An aspartate on one helix of the target, a CARD domain-containing protein from Atlantic cod (Gadus morhua), lies at the heart of a site rich in charged residues. The binder is a nanobody, and residues are numbered sequentially along each chain rather than by an antibody scheme.

Target sequence: LADLELRRVRCEFVKTVKISVIRGLLDDLLEQKVFSTEDKDSVMENERSRKDRARCLIDMVIGKGEKASRIMIASMKKKYYDLCSTLGLISSPAGVGELLP

Starting nanobody: QVQLQESGGGLVQAGGSLRLSCAASGRTSSISAMGWFRQAPGKEREFVAAINRYIGDTKYVDSVKGRFTISRDNSKNTVYLEMNSLKPEDTAVYYCGAGRIYDEESVREEKYKYWGQGTQVTVSS

This is the structural model for those sequences.
């Protein structure tokens, strides 16, 4: 489940994600109607650090649910291959087996 | 601006239970953390519990673990504190706080920008 995958990688995402990636993900999430303009502005508040912006972004997506989380992961896989490798969000050929221990 | 309103305080005998509510209104989209603090007469305000508004992660001060439960209902922008097995030392004014960031520092009152007026909880022996 995509929201559980984001939860699993949350700590490393916060630690490693660059501001340029945060901005790009916000643009994609806005275009896909996952985020409103208010959501994007909240993430980018002037007094938030890079890490706080990352926390806000990923937590909001997880909180919005499975579909929103799937869209974020797809955007990252499409645009940010090295980040996905670092996070362990590797492409699965089947997709079914990733839900089992 | 975010406004917080507590309710549910009162007088209860030791061993009893209470449920506090904190309703948030205004611009809540910037709030990641909500929590409860308490202040007994002559003492500093102390942390009780906090919750991540989006993902539901929680923190508790050790003295309330197993007895108090913080929860949220985002459809009502409300957090709750279920207080069970109450002791006289739980007597205090309980304050709801809201902050922009939820992290390991969310046990500190300085991380919370918005505060309610408080609700009195009195536990008699």
């Amino acid at each position: 489940l995509a929201d559980l995958e984001l939860r699993r990688v949350r700590c490393e995402f916060v630690k490693t994600v660059k501001i340029s990636v945060i901005r790009g993900l916000l643009d994609d999430l806005l275009e896909q109607k996952v985020f409103s303009t208010e959501d994007k502005d909240s993430v980018m508040e002037n007094e938030r650090s890079r890490k706080d912006r990352a926390r806000c972004l990923i937590d909001m997506v997880i909180g919005k649910g499975e579909k929103a989380s799937r869209i974020m992961i797809a955007s990252m896989k499409k645009k940010y291959y090295d980040l996905c490798s670092t996070l362990g969000l590797i492409s699965s050929p089947a997709g079914v087996g990733e839900l089992l221990p | 601006q975010v406004q917080l309103q507590e309710s549910g305080g009162g007088l209860v005998q030791a061993g009893g239970s209470l449920r506090l509510s904190c309703a948030a209104s205004g611009r809540t989209s910037s709030i990641s953390a909500m929590g409860w603090f308490r202040q007994a007469p002559g003492k500093e305000r102390e942390f009780v519990a906090a919750i991540n508004r989006y993902i539901g992660d929680t923190k508790y001060v050790d003295s309330v673990k197993g007895r108090f439960t913080i929860s949220r209902d985002n459809s009502k922008n409300t957090v709750y504190l279920e207080m069970n097995s109450l002791k006289p030392e739980d007597t205090a004014v309980y304050y709801c706080g809201a902050g922009r960031i939820y992290d390991e520092e969310s046990v500190r009152e300085e991380k919370y920008k918005y505060w309610g007026q408080g609700t009195q909880v009195t536990v008699s022996s």

That aspartate, Asp59, meets Asn52, Tyr54 and Ile55 of the binder's CDR2 loop. In CDR3, the binder's Arg100 forms salt bridges with the target's Glu45 and Glu47. All structures and effects described here are computed, coming from comparisons of predicted interfaces rather than from experiment. Each variant mutates the running best, initially the starting nanobody, and is judged against it.

## Positions 55 and 99

The first variant has glycine in place of Ile55 and valine in place of Gly99. Ile55 packs against the target's Arg7, Asp59 and Ile62, and its backbone hydrogen-bonds to Arg7, while Gly99 has no steady contact. Predicted affinity falls sharply, and no reliable pose emerges. Lost isoleucine packing is a plausible cause, though valine may contribute.

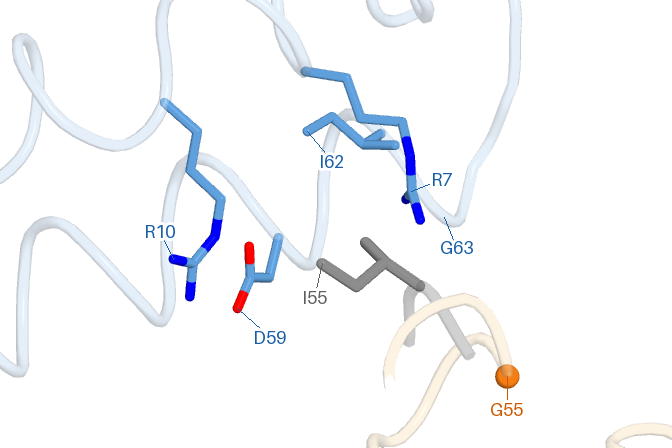
Glycine in place of Ile55, overlaid on the earlier pose near Arg7, Asp59 and Ile62, with the old side chain gray, the new orange and target residues blue. Dashes in these pictures mark polar contacts in a single prediction; the discussion ignores those that don't recur across predictions.

## Positions 27 and 52

Phenylalanine in place of Arg27, which has no stable target contact, accompanies arginine in place of Asn52, which hydrogen-bonds to the target's Asp59. Predicted affinity falls, leaving the pose uncertain. Arginine could pair with aspartate but may be too long here; the two effects cannot be separated.

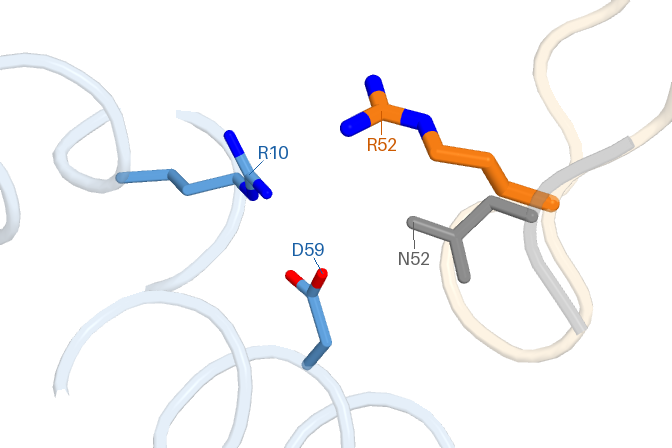
Arginine in place of Asn52, with the target's Arg10 and Asp59.

## Positions 30 and 54

This variant carries valine in place of Ser30 and lysine in place of Tyr54. The serine's backbone hydrogen-bonds to the target's Arg48, and the tyrosine rests on the target's Asp59 and Met60. The result is a fall in predicted affinity, without a dependable pose. Flexible lysine may substitute poorly for a flat ring.

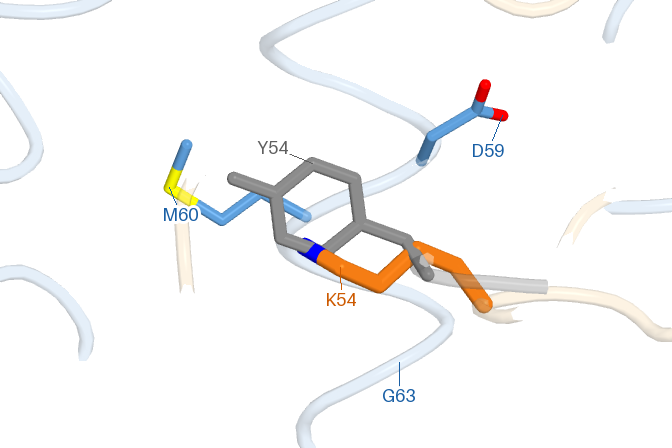
Lysine in place of Tyr54, beside the target's Asp59, Met60 and Gly63.

## Positions 54 and 99

Asparagine in place of Tyr54 removes the ring from the target's Asp59 and Met60, and comes with alanine in place of the noncontacting Gly99. Predicted affinity falls, and the binder cannot be placed reliably. Asparagine probably covers too little of the methionine, although alanine could share the blame.

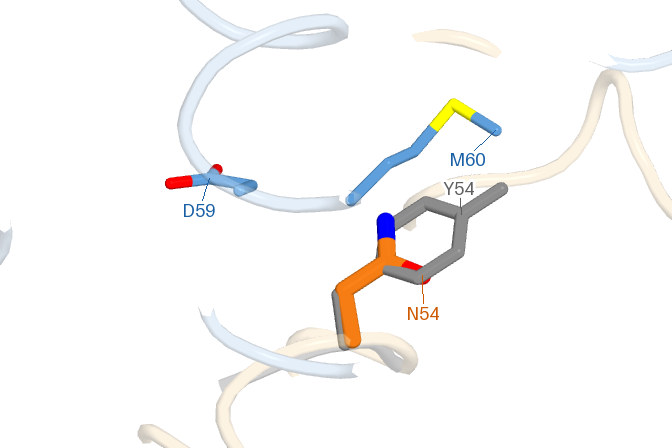
Asparagine in place of Tyr54, near the target's Asp59 and Met60.

## Positions 52 and 57

Here the mutations are tyrosine in place of Asn52, the hydrogen-bond partner of the target's Asp59, and glutamate in place of Asp57, which forms a salt bridge with the target's Arg7. Predicted affinity holds roughly level.

Neither new residue makes a steady contact. The pose shifts, and the binder loses further bonds to the target's Arg7, Ser42 and Glu45 while gaining hydrogen bonds to its Asn46 and Glu47. These may offset the losses, but the running best is unchanged.

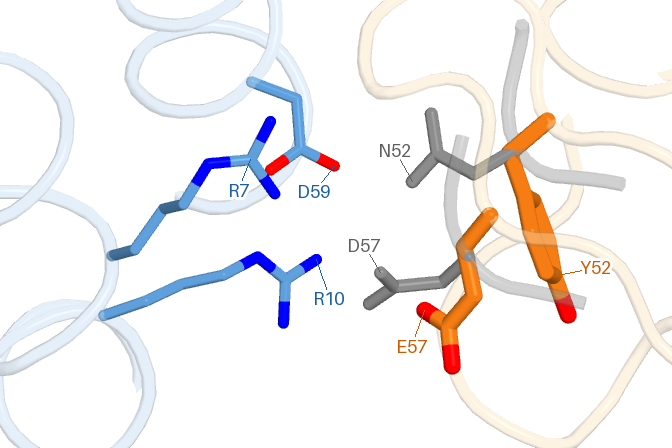
Tyrosine in place of Asn52 and glutamate in place of Asp57, with the target's Arg7, Arg10 and Asp59.

## Positions 54 and 113

Lysine in place of Tyr54, the ring on the target's Asp59 and Met60, now joins threonine in place of Lys113, which lacks a steady contact. Predicted affinity falls steeply, with no trustworthy pose. The recurring loss points toward the missing ring, though neither lysine variant isolates it.

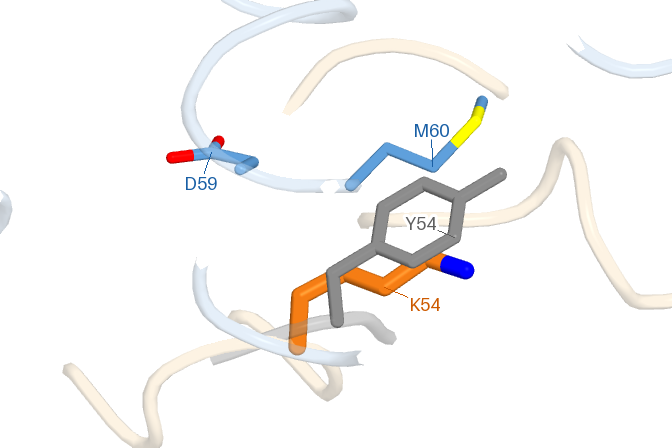
Lysine in place of Tyr54, next to the target's Asp59 and Met60.

## Positions 54 and 102

Phenylalanine in place of Tyr54 takes the hydroxyl off that same ring. It is paired with aspartate in place of Tyr102, which only grazes the target's Arg10 and Arg55. Together they make predicted affinity fall.

Phenylalanine preserves the packing. Asp102 forms a salt bridge with the target's Arg55 but approaches the like-charged Asp52, and the binder loses contacts with the target's Ser42, Glu47 and Asp52. Repulsion may outweigh the new bridge.

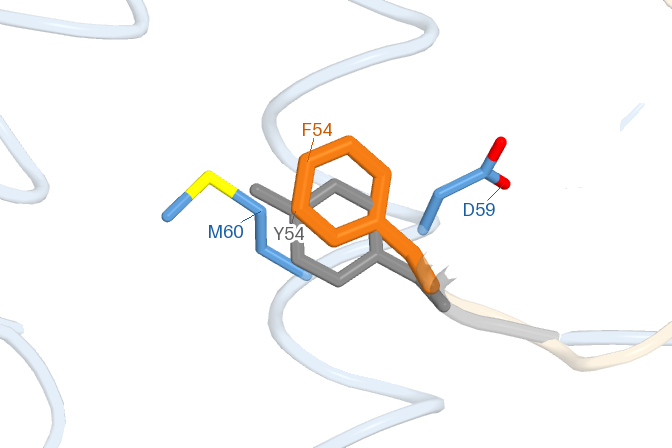
Phenylalanine in place of Tyr54, against the target's Asp59 and Met60.

## Positions 30 and 55

Arginine in place of Ser30, whose backbone bonds to the target's Arg48, is combined with glycine in place of Ile55, which packs on the target's Arg7, Asp59 and Ile62. A large fall in predicted affinity follows, and the pose is unresolved. Lost packing or repulsion from Arg48 could be responsible.

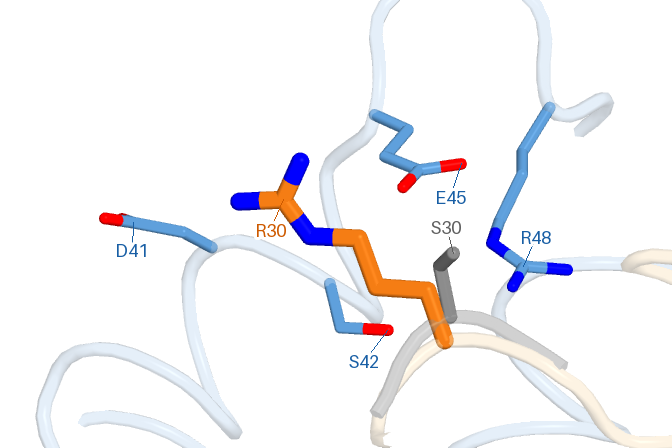
Arginine in place of Ser30, overlaid on the earlier pose near the target's Ser42, Glu45 and Arg48.

## Position 55

Proline in place of Ile55 alters a residue that meets the target's Arg7 through both backbone and side chain. Predicted affinity falls heavily, and no convincing pose remains. Proline restricts the backbone and has less reach, so it probably disrupts both the hydrogen bond and the packing.

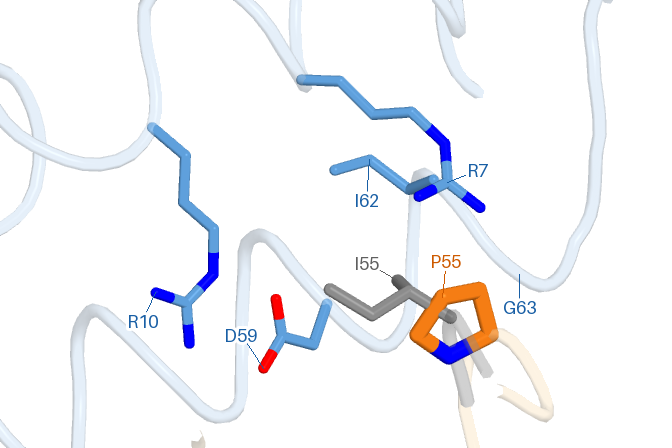
Proline in place of Ile55, near the target's Arg7, Asp59 and Ile62.

## Position 101

The sole mutation is tyrosine in place of Ile101, which packs against the target's Asp52. The fall in predicted affinity is large, and the binder's placement becomes uncertain. The space probably cannot accommodate an aromatic ring.

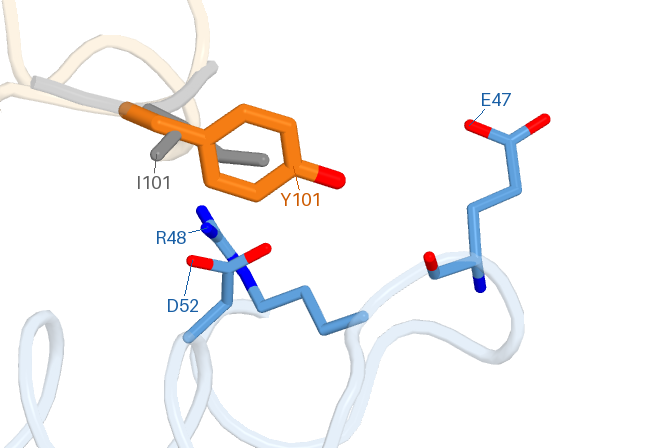
Tyrosine in place of Ile101, with the target's Glu47, Arg48 and Asp52.

## Positions 101 and 102

Valine in place of Ile101 shortens the side chain on the target's Asp52, while tryptophan in place of Tyr102 enlarges the ring that brushes the target's Arg10 and Arg55. Predicted affinity rises, and this variant becomes the running best.

Val101 retains the packing, and the backbone of Trp102 hydrogen-bonds to the target's Arg10. The pair may seat CDR3 better, but neither can be credited alone.

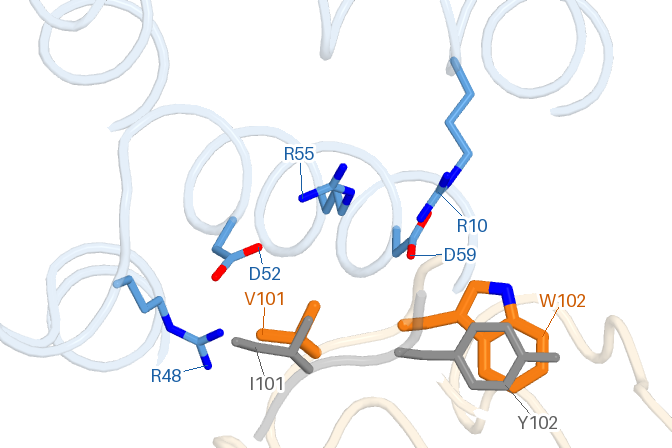
Valine in place of Ile101 and tryptophan in place of Tyr102, with the target's Arg10, Asp52 and Arg55.

## Position 102

Aspartate in place of Trp102 changes the residue whose backbone now bonds to the target's Arg10. Predicted affinity falls sharply, without a reliable pose. As in the earlier aspartate variant, losing the ring and adding negative charge near the target's Asp52 seem to cost more than nearby arginines repay.

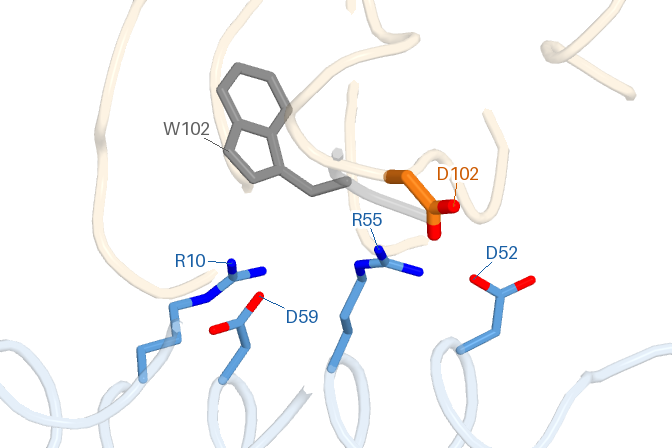
Aspartate in place of Trp102, overlaid on the earlier pose near the target's Arg10, Asp52 and Arg55.

## Positions 57 and 110

Glycine in place of Asp57, the salt-bridge partner of the target's Arg7, comes with aspartate in place of Glu110, which has no lasting contact. Predicted affinity falls. Neither replacement engages the target steadily. The lost bridge is the likelier cause, since no new contacts compensate as they may have in the shifted Glu57 variant.

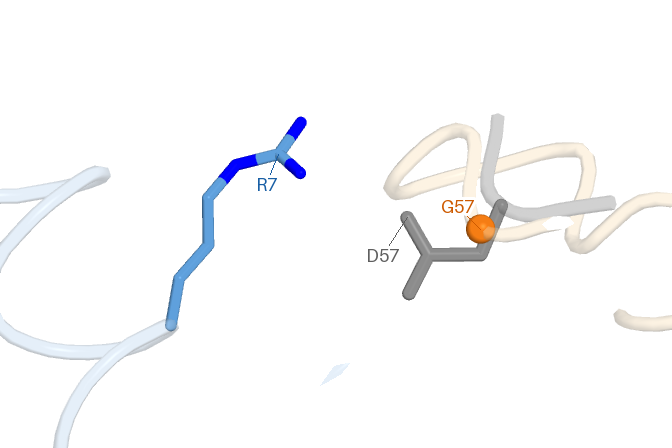
Glycine in place of Asp57, beside the target's Arg7.

## Position 52

Lysine in place of Asn52 offers a positive charge where an amide hydrogen-bonds to the target's Asp59. Predicted affinity falls a long way, and no pose is dependable. Since uncharged tyrosine was tolerated in a shifted pose, the trouble may be positive charge near the target's Arg10, which would also fit the arginine variant.

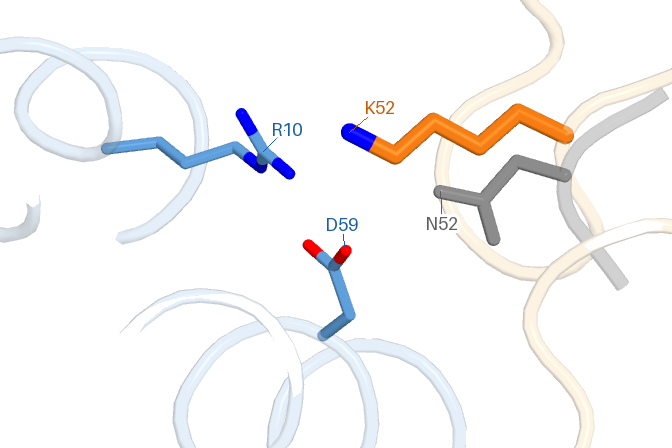
Lysine in place of Asn52, with the target's Arg10 and Asp59.

## Positions 29 and 54

Asparagine in place of Ser29 is combined with phenylalanine in place of Tyr54. In the running best, the serine hydrogen-bonds to the target's Glu38 and, through its backbone, Ser42; the tyrosine lies on the target's Asp59 and Met60. Predicted affinity rises, and both mutations are carried forward.

Asn29 packs against the target's Glu38 and hydrogen-bonds to its Asp39, while Phe54 keeps the ring contacts. The amide may suit this acidic patch and the hydroxyl appears dispensable, though their separate contributions are unknown.

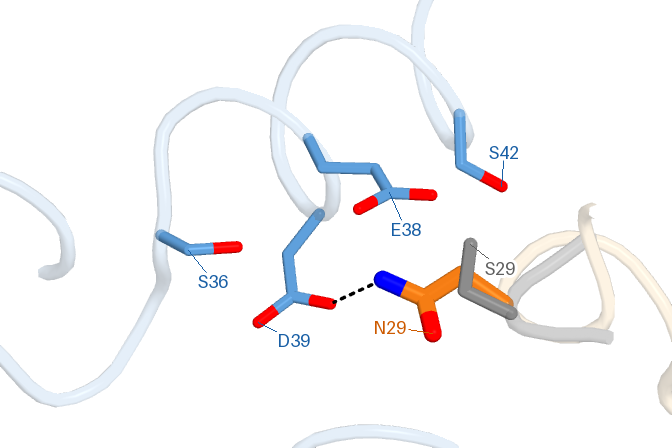
Asparagine in place of Ser29, near the target's Glu38, Asp39 and Ser42.

## Position 32

Phenylalanine in place of Ser32 puts a ring at a CDR1 position with no steady target contact. Predicted affinity rises markedly, giving a new running best.

Phe32 packs against the target's Cys56, Asp59 and Met60, and the binder's Val101 now also reaches the target's Arg55 and Cys56. The binder's Asn29 gains a hydrogen bond to the target's Glu38 backbone, while Ser30 loses its backbone bonds. Burying the nonpolar surface of cysteine and methionine probably more than repays that loss.

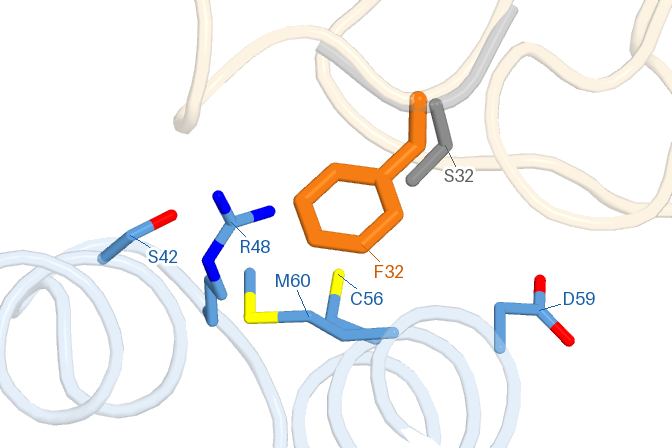
Phenylalanine in place of Ser32, with the target's Cys56, Asp59 and Met60.

## Position 101 with lysine

Lysine in place of Val101 introduces a charge where valine packs against the target's Asp52, Arg55 and Cys56. Predicted affinity falls. Lys101 forms a salt bridge with the target's Asp52 but gives up the other packing, and the binder's Trp102 loses its bond to the target's Arg10. A compact nonpolar fit seems worth more than the ion pair.

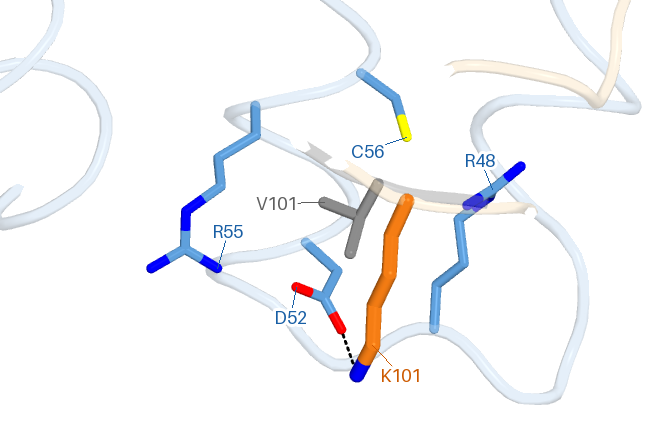
Lysine in place of Val101, near the target's Asp52, Arg55 and Cys56.

## What the target favors

The best design overall carries Asn29, Phe32, Phe54, Val101 and Trp102. Its interface is confidently modelled, and its predicted affinity is far above that of the start.

Final nanobody: QVQLQESGGGLVQAGGSLRLSCAASGRTNSIFAMGWFRQAPGKEREFVAAINRFIGDTKYVDSVKGRFTISRDNSKNTVYLEMNSLKPEDTAVYYCGAGRVWDEESVREEKYKYWGQGTQVTVSS

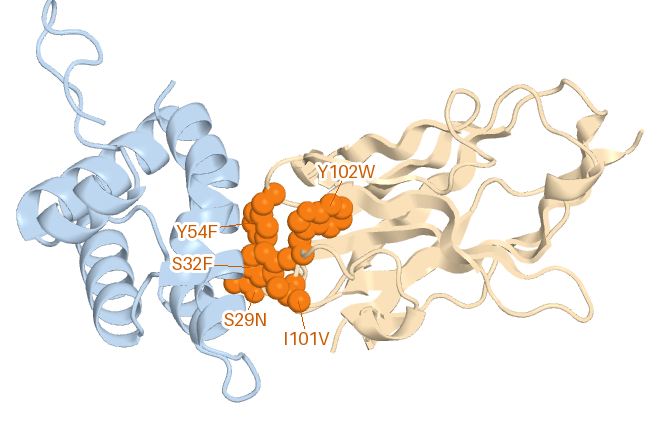
The final complex, with the target pale blue, the binder pale orange and side chains that differ from the start as orange spheres.

Despite the site's many charges, the predictions favor close nonpolar packing: aromatic rings at binder positions 32 and 54 over the target's Cys56, Asp59 and Met60, isoleucine at 55 against its Ile62, and a compact aliphatic residue at 101 beside an aromatic one at 102. Around this core, the binder's Asn29 bonds to the target's Glu38 and Ser42, Asn52 to its Asp59, Asp57 to its Arg7, and Arg100 to its Glu45 and Glu47.

The predictions disfavor positive charge at binder position 52, loss of the ring at 54, glycine or proline at 55, tyrosine or lysine at 101, and aspartate at 102. A new salt bridge does not appear worthwhile when it displaces existing packing.